Q: What is the starting design, and how does it sit on its target?

A: It is a nanobody modelled against a CtsR N-terminal HTH domain-containing protein from Bacillota.

Target sequence: MPNLTDYIEEYLKKLLALSSKKFIEIRRRELAGKFDCVPSQINYVLERRFSPERGYLVESRRGGGGCIRIYRIKPEITGSWREALHVHREEGFEPLKVRQLLQRMADEKIISRREYSLLAVVIHDEPYRLSGIEKSYYRKLQRILFNQALEELLKASY

Starting nanobody: QVQLVESGGGLVQAGASLRLSCAASGSISDDRLGIMGWYRQAPGKQRELVAAIFLSDGDTNYADSVKGRFTISRDRAKNMVYLQMNSLKPEDTAVYYCNFISAARRGIGDSWGQGTQVTVSS

Structure prediction before any mutation:
Amino acid sequence: MPNLTDYIEEYLKKLLALSSKKFIEIRRRELAGKFDCVPSQINYVLERRFSPERGYLVESRRGGGGCIRIYRIKPEITGSWREALHVHREEGFEPLKVRQLLQRMADEKIISRREYSLLAVVIHDEPYRLSGIEKSYYRKLQRILFNQALEELLKASY
Amino acid sequence: QVQLVESGGGLVQAGASLRLSCAASGSISDDRLGIMGWYRQAPGKQRELVAAIFLSDGDTNYADSVKGRFTISRDRAKNMVYLQMNSLKPEDTAVYYCNFISAARRGIGDSWGQGTQVTVSS
């Protein structure tokens, strides 16, 4: 028997399939109200059923009282993209490992050579050292910039 | 839970216009997450999306084959959804179905009308 999580998932997938955009946008409170559930249940559905591994990217839009956007990612995204998205989602940013991942993505033609070159600058330490930012601070900035750049690249690829 | 009745179909010549109507029974105006749509099915073919309108913000989507010729709209006060079909072609010949997708506590409602025939002669 389908449960509430299955119904919310089905509804969101129908919306996305019918959208003329590459995303849908919906207020979390509105969705929770319609299904008579708490917003945390919506978060649970998004985390479990709309992950990059399943072909989706979810982001919270600033402003708008809890709006979410759900993007569909092309189903041919390889393990290299999933690995990069994993780095994006978790604390554990290691520039050397990320550089190796980017090299594999470029070799597999998942990203272009130009895209690789730009991202490689973001994960290189020298620009941050030249700015005078202390290492403890610039590591966090480096991770944030890389994650945001990767998200934009992924949205553009759809 | 929602009953849909289509009207406005018929036989017309190529280049003519028709306006299909879908009357909805029940309270679809309160379903801000609902989606109204028109689908069509020609003999021997699968049912295909023609147009959809999101009740939340009025966003619309059209099949490529009808863009620029067909317009979906609604009258919230009358619980009506319309499909204005201009510059009709013989390949538009099909049974046209109104569809309503609702989100409800017990699940997803997926309601269909019985269809209305549109025949476009050359």
């Amino acid at each position: 028997m389908p449960n509430l999580t299955d119904y919310i998932e089905e509804y969101l997938k129908k919306l996305l399939a019918l959208s003329s955009k590459k995303f849908i946008e919906i207020r979390r409170r509105e969705l929770a109200g319609k299904f008579d559930c708490v917003p945390s249940q919506i978060n649970y559905v998004l985390e479990r059923r709309f992950s990059p591994e399943r072909g989706y990217l979810v982001e919270s839009r600033r402003g708008g009282g809890g709006c979410i956007r759900i993007y569909r990612i092309k189903p041919e995204i390889t393990g290299s993209w999933r690995e990069a998205l994993h780095v994006h989602r978790e604390e554990g940013f290691e520039p050397l490992k990320v550089r190796q991942l980017l090299q594999r993505m470029a070799d597999e033609k998942i990203i272009s050579r130009r895209e690789y070159s730009l991202l490689a600058v973001v994960i290189h330490d020298e620009p941050y050292r030249l700015s005078g930012i202390e290492k403890s601070y610039y590591r966090k900035l480096q991770r944030i910039l890389f994650n945001q750049a990767l998200e934009e690249l992924l949205k553009a690829s759809y | 839970q929602v009953q849909l009745v289509e009207s406005g179909g018929g036989l017309v010549q190529a280049g003519a216009s028709l306006r299909l109507s879908c009357a909805a029974s029940g309270s679809i105006s309160d379903d801000r997450l609902g989606i109204m749509g028109w689908y069509r099915q020609a003999p021997g073919k699968q049912r295909e999306l023609v147009a959809a309108i999101f009740l939340s913000d009025g966003d619309t989507n059209y099949a490529d084959s009808v863009k620029g010729r067909f317009t979906i709209s609604r009258d919230r006060a009358k619980n009506m959804v319309y499909l204005q079909m201009n510059s009709l072609k013989p390949e538009d010949t099909a049974v046209y179905y109104c569809n309503f997708i609702s989100a409800a506590r017990r699940g997803i409602g997926d309601s269909w009308g019985q269809g209305t025939q549109v025949t476009v002669s050359s």

All structures and outcomes here are computed, not measured. Numbering runs sequentially along each chain, without an antibody scheme.

The binder's CDR1 and CDR3 lie against target helices bearing Y11, K14, K34 and F35, while CDR2 meets target L18 and the loop after it. Binder D31, R32 and R105 form salt bridges with target K34, E30 and D36, respectively.

Q: In the first round, do S102→A, R105→P and G109→I loosen the predicted hold?

A: No, it becomes far firmer, and this variant is now the running best. In CDR3, P105 gives up arginine's salt bridge with target D36, A102 grazes target Y11, and position 109 still has no steady contact. Binder L33 loses its packing against Y11, but binder R106 gains target L4 and a backbone hydrogen bond with F35, and binder I108 reaches Y7. Proline may favor a better-fitting loop shape, though no substitution can take sole credit.

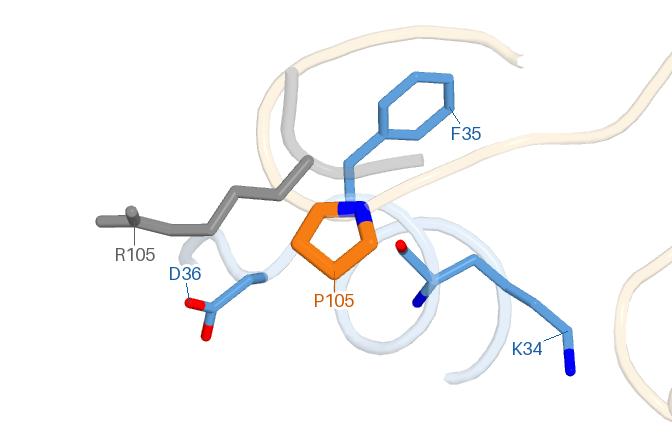
R105→P beside target K34, F35 and D36, with the old side chain gray, the new one orange and target residues blue. Each close-up shows one of several predicted models, with close polar atoms joined by dashes; the description keeps to bonds found in a majority of the models.

Q: What affinity change is expected from L33→V, A52→V and I108→T?

A: A decrease, with a different pose. In CDR1, L33 had a backbone hydrogen bond to target Y11 and lay against E30 and K34; V33 meets M1 and Y7 instead. V52 in CDR2 adds target K14 to L18, while T108 in CDR3 leaves Y7, E10 and F35 and only brushes D6. Shortening two hydrophobic anchors may unseat the binder.

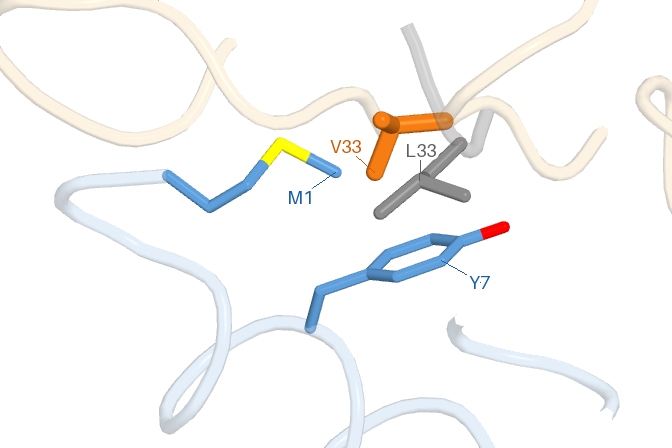
L33→V with target M1 and Y7, the old binder laid onto the new pose.

Q: True or false: with R32→Q, D59→Y and A103→L, predicted binding falls below the running best.

A: True, far below, and the binder cannot be placed reliably. R32 in CDR1 and D59 in CDR2 touched the target only lightly, whereas A103 in CDR3 nestled against target Y11 and F35. Leucine may crowd those rings, but its effect is not isolated.

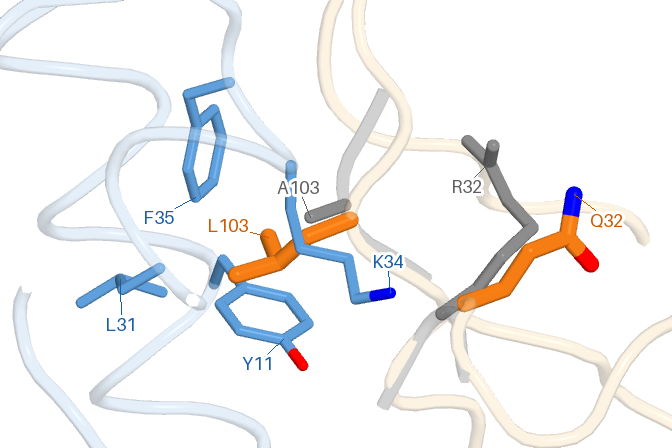
A103→L and R32→Q near target Y11, L31, K34 and F35, the variant laid onto the earlier pose.

Q: Do D31→Y, R32→D and N61→Q weaken the modelled grip?

A: Yes. Y31 loses aspartate's salt bridge and backbone hydrogen bond with target K34, which D32 only skims. In CDR2, N61 hydrogen-bonded to the target's L18 backbone and rested against S19 and S20; the longer glutamine makes only faint contact. Either polar loss could matter.

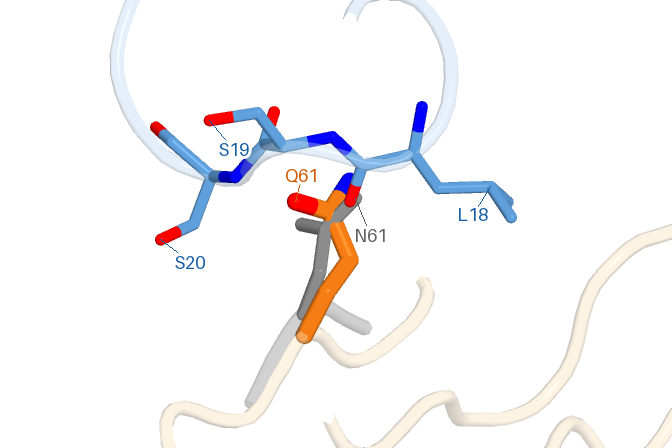
N61→Q beside target L18, S19 and S20.

Q: How is affinity expected to change with R32→G and P105→F?

A: It drops. G32 loses arginine's light contact with target Y11 and K34. F105 presses against target D36, which proline only grazed, but a carboxylate is a poor partner for its ring. Both changes may also make their loops more flexible.

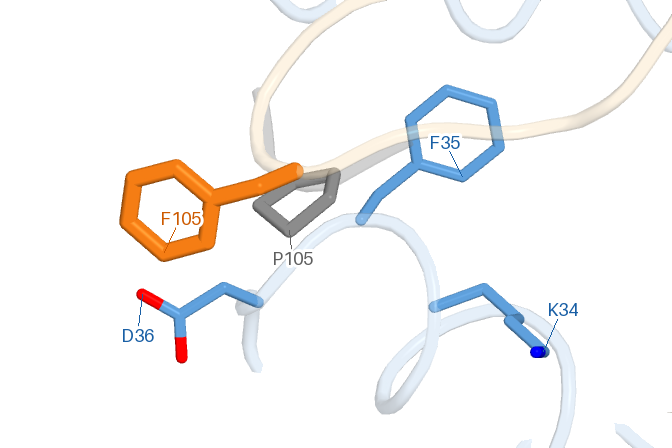
P105→F near target K34, F35 and D36.

Q: True or false: N61→Y alone is predicted to bind less well than the running best.

A: True, by a wide margin, with no dependable pose. Asparagine's short amide reached the target's L18 backbone while fitting beside S19 and S20. A bulky ring probably cannot do both.

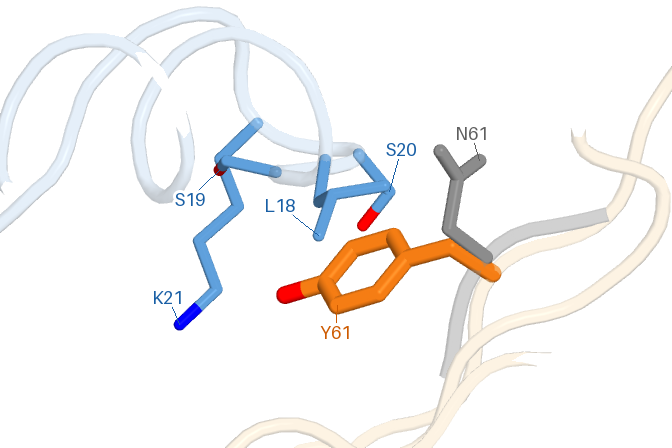
N61→Y near target L18, S19, S20 and K21, the variant laid onto the earlier pose.

Q: Does I108→T by itself reduce the predicted hold?

A: Yes. Isoleucine covered target Y7, E10 and F35, whereas threonine lies against Y11, and binder R106 loses target L4. This largely aromatic patch seems to prefer the larger, nonpolar side chain.

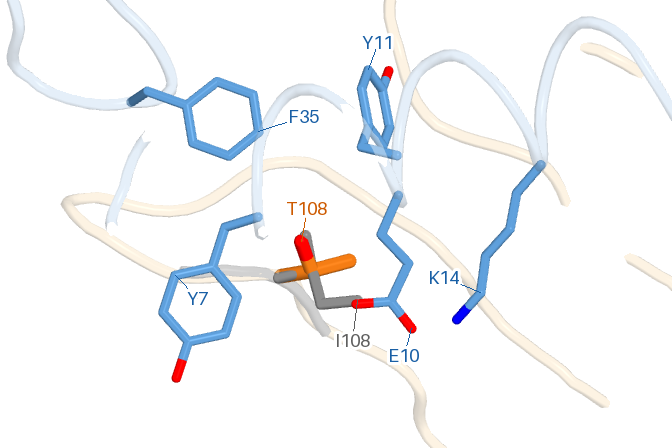
I108→T among target Y7, E10, Y11, K14 and F35.

Q: What is the expected effect on affinity of L33→Q and D110→W?

A: A decrease. Q33 keeps the backbone bond to target Y11 and adds a hydrogen bond to E30. In CDR3, D110 sat near the like-charged target E10 and formed a salt bridge with K14; tryptophan lies against both without a charge. The new contacts may not repay the loss of leucine's hydrophobic surface or of that bridge.

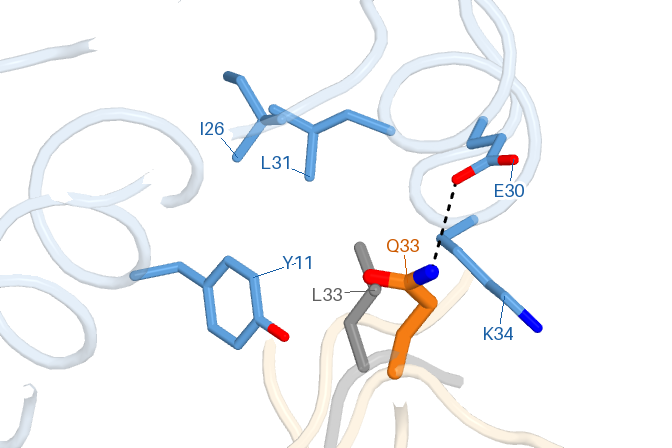
L33→Q among target Y11, I26, E30, L31 and K34.

Q: True or false: I101→T, A104→V and I108→Q lower predicted binding.

A: True, sharply, and no trustworthy pose emerges. All three are in CDR3, where I101 leaned on target K14, A104 brushed K34 and F35, and I108 covered Y7, E10 and F35. Making both isoleucines polar plausibly strips away the loop's hydrophobic footing.

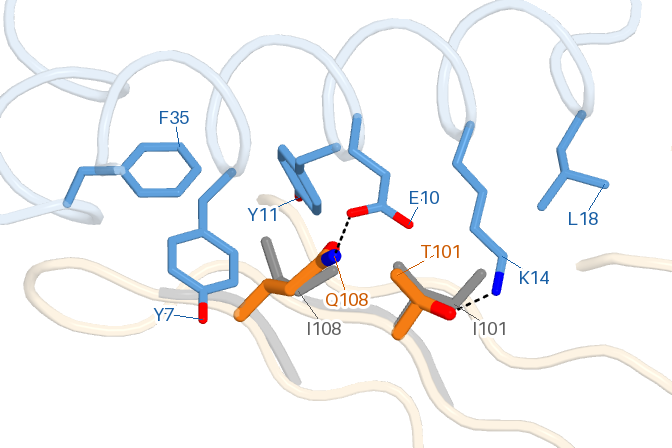
I108→Q and I101→T with target Y7, E10, Y11, K14, L18 and F35.

Q: Does D110→K loosen the modelled hold?

A: Yes. Lysine turns the repulsion with target E10 into a salt bridge but forfeits the bridge to K14, and binder L33 loses its contact with target E30. With opposite charges side by side on the target, reversing the binder's charge may simply move the conflict.

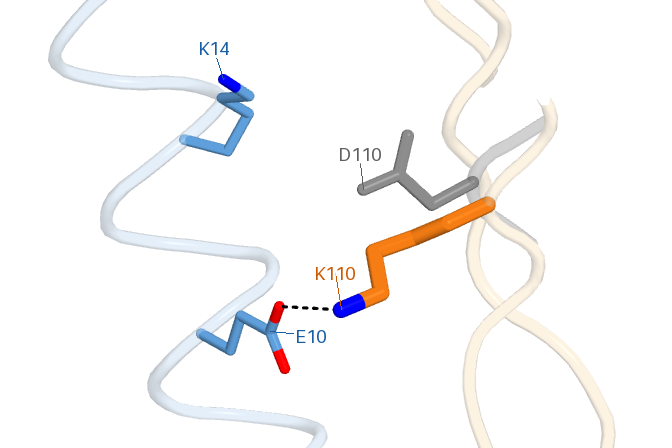
D110→K beside target E10 and K14.

Q: What affinity change is predicted for R32→H and A103→G?

A: A decrease. H32 has no steady contact, and G103, lacking alanine's methyl group, only skims target Y11, K34 and F35. Binder R106 also loses target L4 and its backbone bond to F35, suggesting a less settled CDR3.

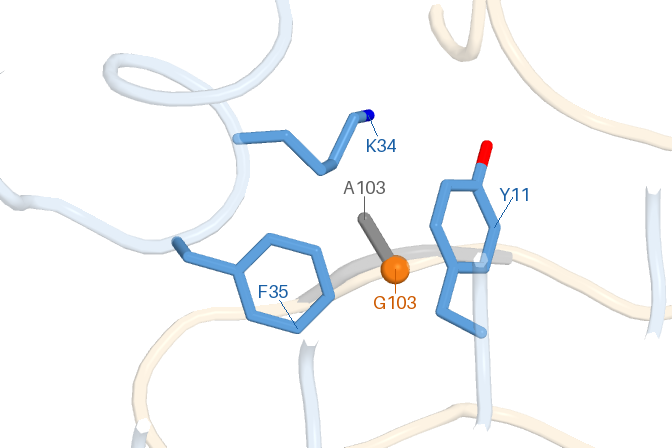
A103→G near target Y11, K34 and F35.

Q: True or false: N61→H, I101→E and P105→M are expected to bind less well than the running best.

A: True, much less well, and the pose becomes uncertain. Histidine puts another ring where asparagine met the target's L18 backbone. Glutamate replaces nonpolar contact with target K14, and methionine removes proline's constraint near D36. Histidine is a suspect given the tyrosine result, but any could contribute.

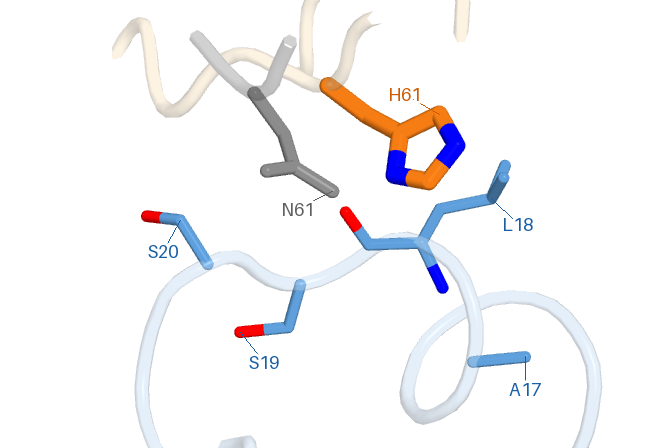
N61→H near target A17, L18, S19 and S20.

Q: Does D59→S reduce the predicted hold?

A: No, it is about the same, so the running best stands. Aspartate only brushed target S20 and K21, and serine has no steady contact, so little seems to be at stake.

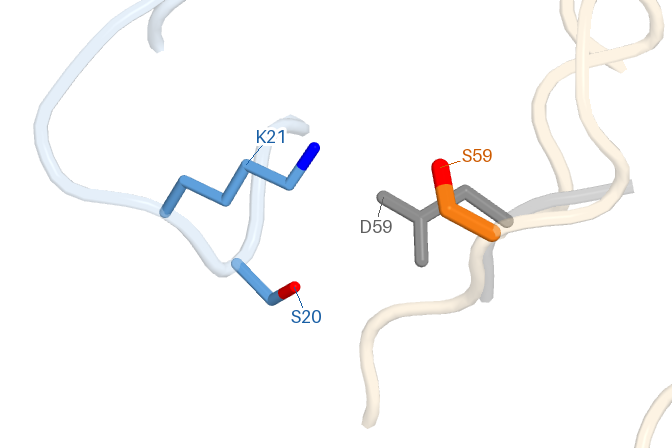
D59→S near target S20 and K21.

Q: What should S29→L do to computed affinity?

A: Increase it, making this the running best. Neither serine nor leucine at this CDR1 position touches the target steadily, so the contacts do not explain the gain.

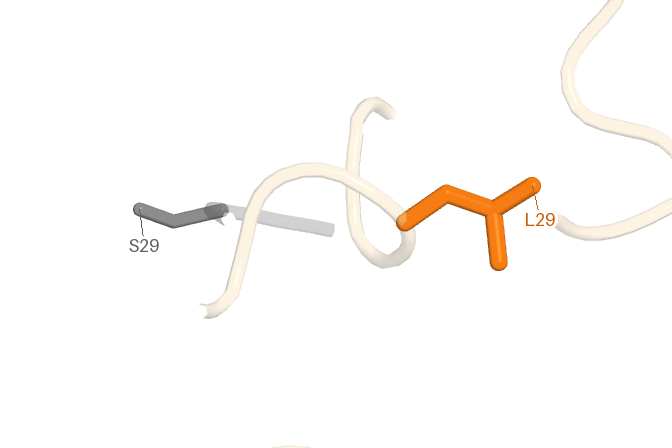
S29→L, the old binder laid onto the new pose, with no target residue close enough to draw.

Q: True or false: A103→P worsens predicted binding.

A: False; it is about equal, and alanine stays. Proline keeps target Y11 and F35 and adds K34. Being compact and nonpolar, it apparently fits the same niche.

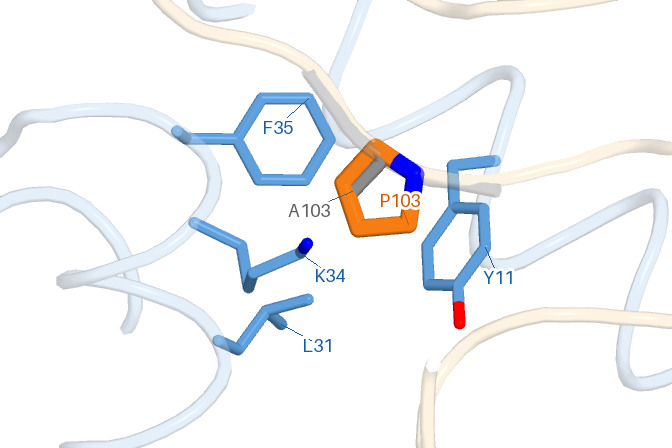
A103→P among target Y11, L31, K34 and F35.

Q: Does D110→L weaken the modelled grip?

A: Yes. The salt bridge with target K14 gives way to a glancing contact. Like tryptophan and lysine, leucine cannot offer K14 a negative charge, which may explain the decline.

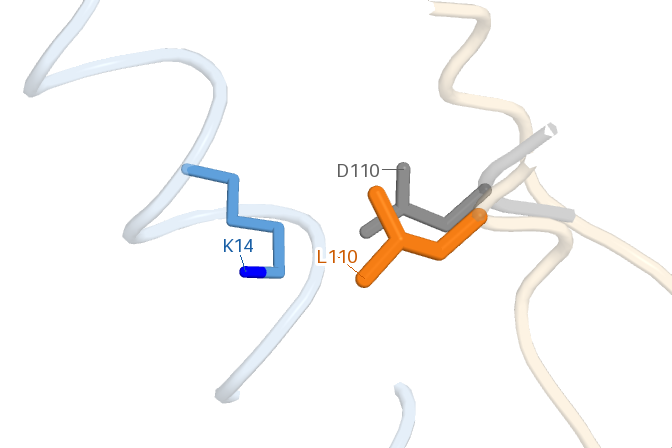
D110→L beside target K14.

Q: What is the expected affinity change for R106→K?

A: None to speak of, so arginine stays. In the current model, this CDR3 residue only grazes target L4, Y7 and F35, and lysine, also long and positive, does likewise.

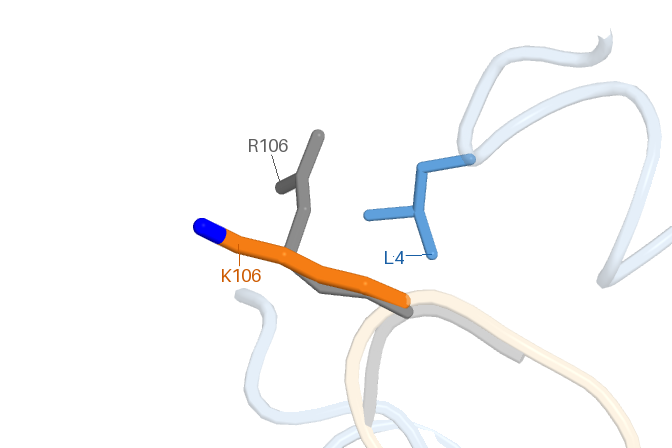
R106→K near target L4.

Q: True or false: with I35→V and I101→Y, predicted binding falls below the running best.

A: False; it improves, and both are kept. V35 in CDR1 retains isoleucine's contacts with target L15 and L18. Y101 extends from target K14 to Y11 and L15, although binder D110 loses its bridge to K14. The ring's broader coverage is a plausible cause, but valine's share is unknown.

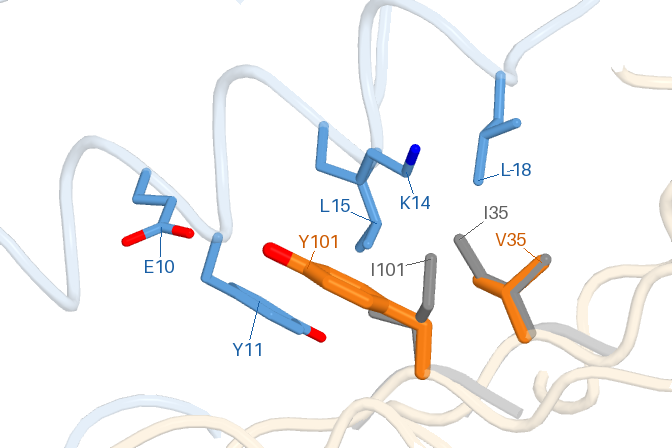
I101→Y and I35→V with target E10, Y11, K14, L15 and L18.

Q: Which design is best overall?

A: That last variant, carrying S29→L, I35→V, I101→Y, S102→A, R105→P and G109→I. It is predicted to bind far better than the start, with a confidently modelled interface.

Final nanobody: QVQLVESGGGLVQAGASLRLSCAASGSILDDRLGVMGWYRQAPGKQRELVAAIFLSDGDTNYADSVKGRFTISRDRAKNMVYLQMNSLKPEDTAVYYCNFYAAAPRGIIDSWGQGTQVTVSS

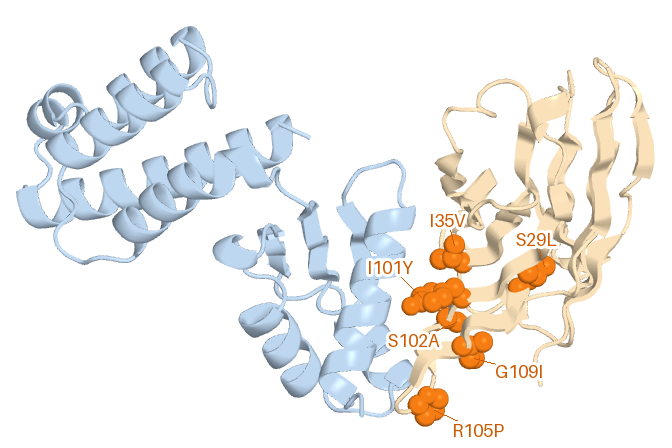
The final complex, target pale blue and binder pale orange, with side chains that differ from the start as orange spheres.

Q: What does this target want from a binder?

A: The predictions favor hydrophobic coverage of its helices. Binder Y101 spans target Y11, K14 and L15, I108 meets Y7, E10 and Y11, and a compact alanine or proline at 103 fits against Y11 and F35. Binder L33 lies against E30, L31 and K34, while V35, L49 and F54 gather around L18.

The favored polar contacts include binder N61 to the target's L18 backbone and binder D31 to K34. Aspartate is preferred at 110, though its salt bridge is absent from the final model. Leucine at 29 helps for unclear reasons, and proline at 105 belongs to a favorable trio. Positions 59 and 106 tolerate the modest swaps tried.

The predictions argue most clearly against a bulky ring at 61, threonine at 108, and lysine or leucine at 110. Shortening L33, making 33 or 101 polar, and placing glycine or leucine at 103 also look unfavorable, but that evidence comes only from combined substitutions.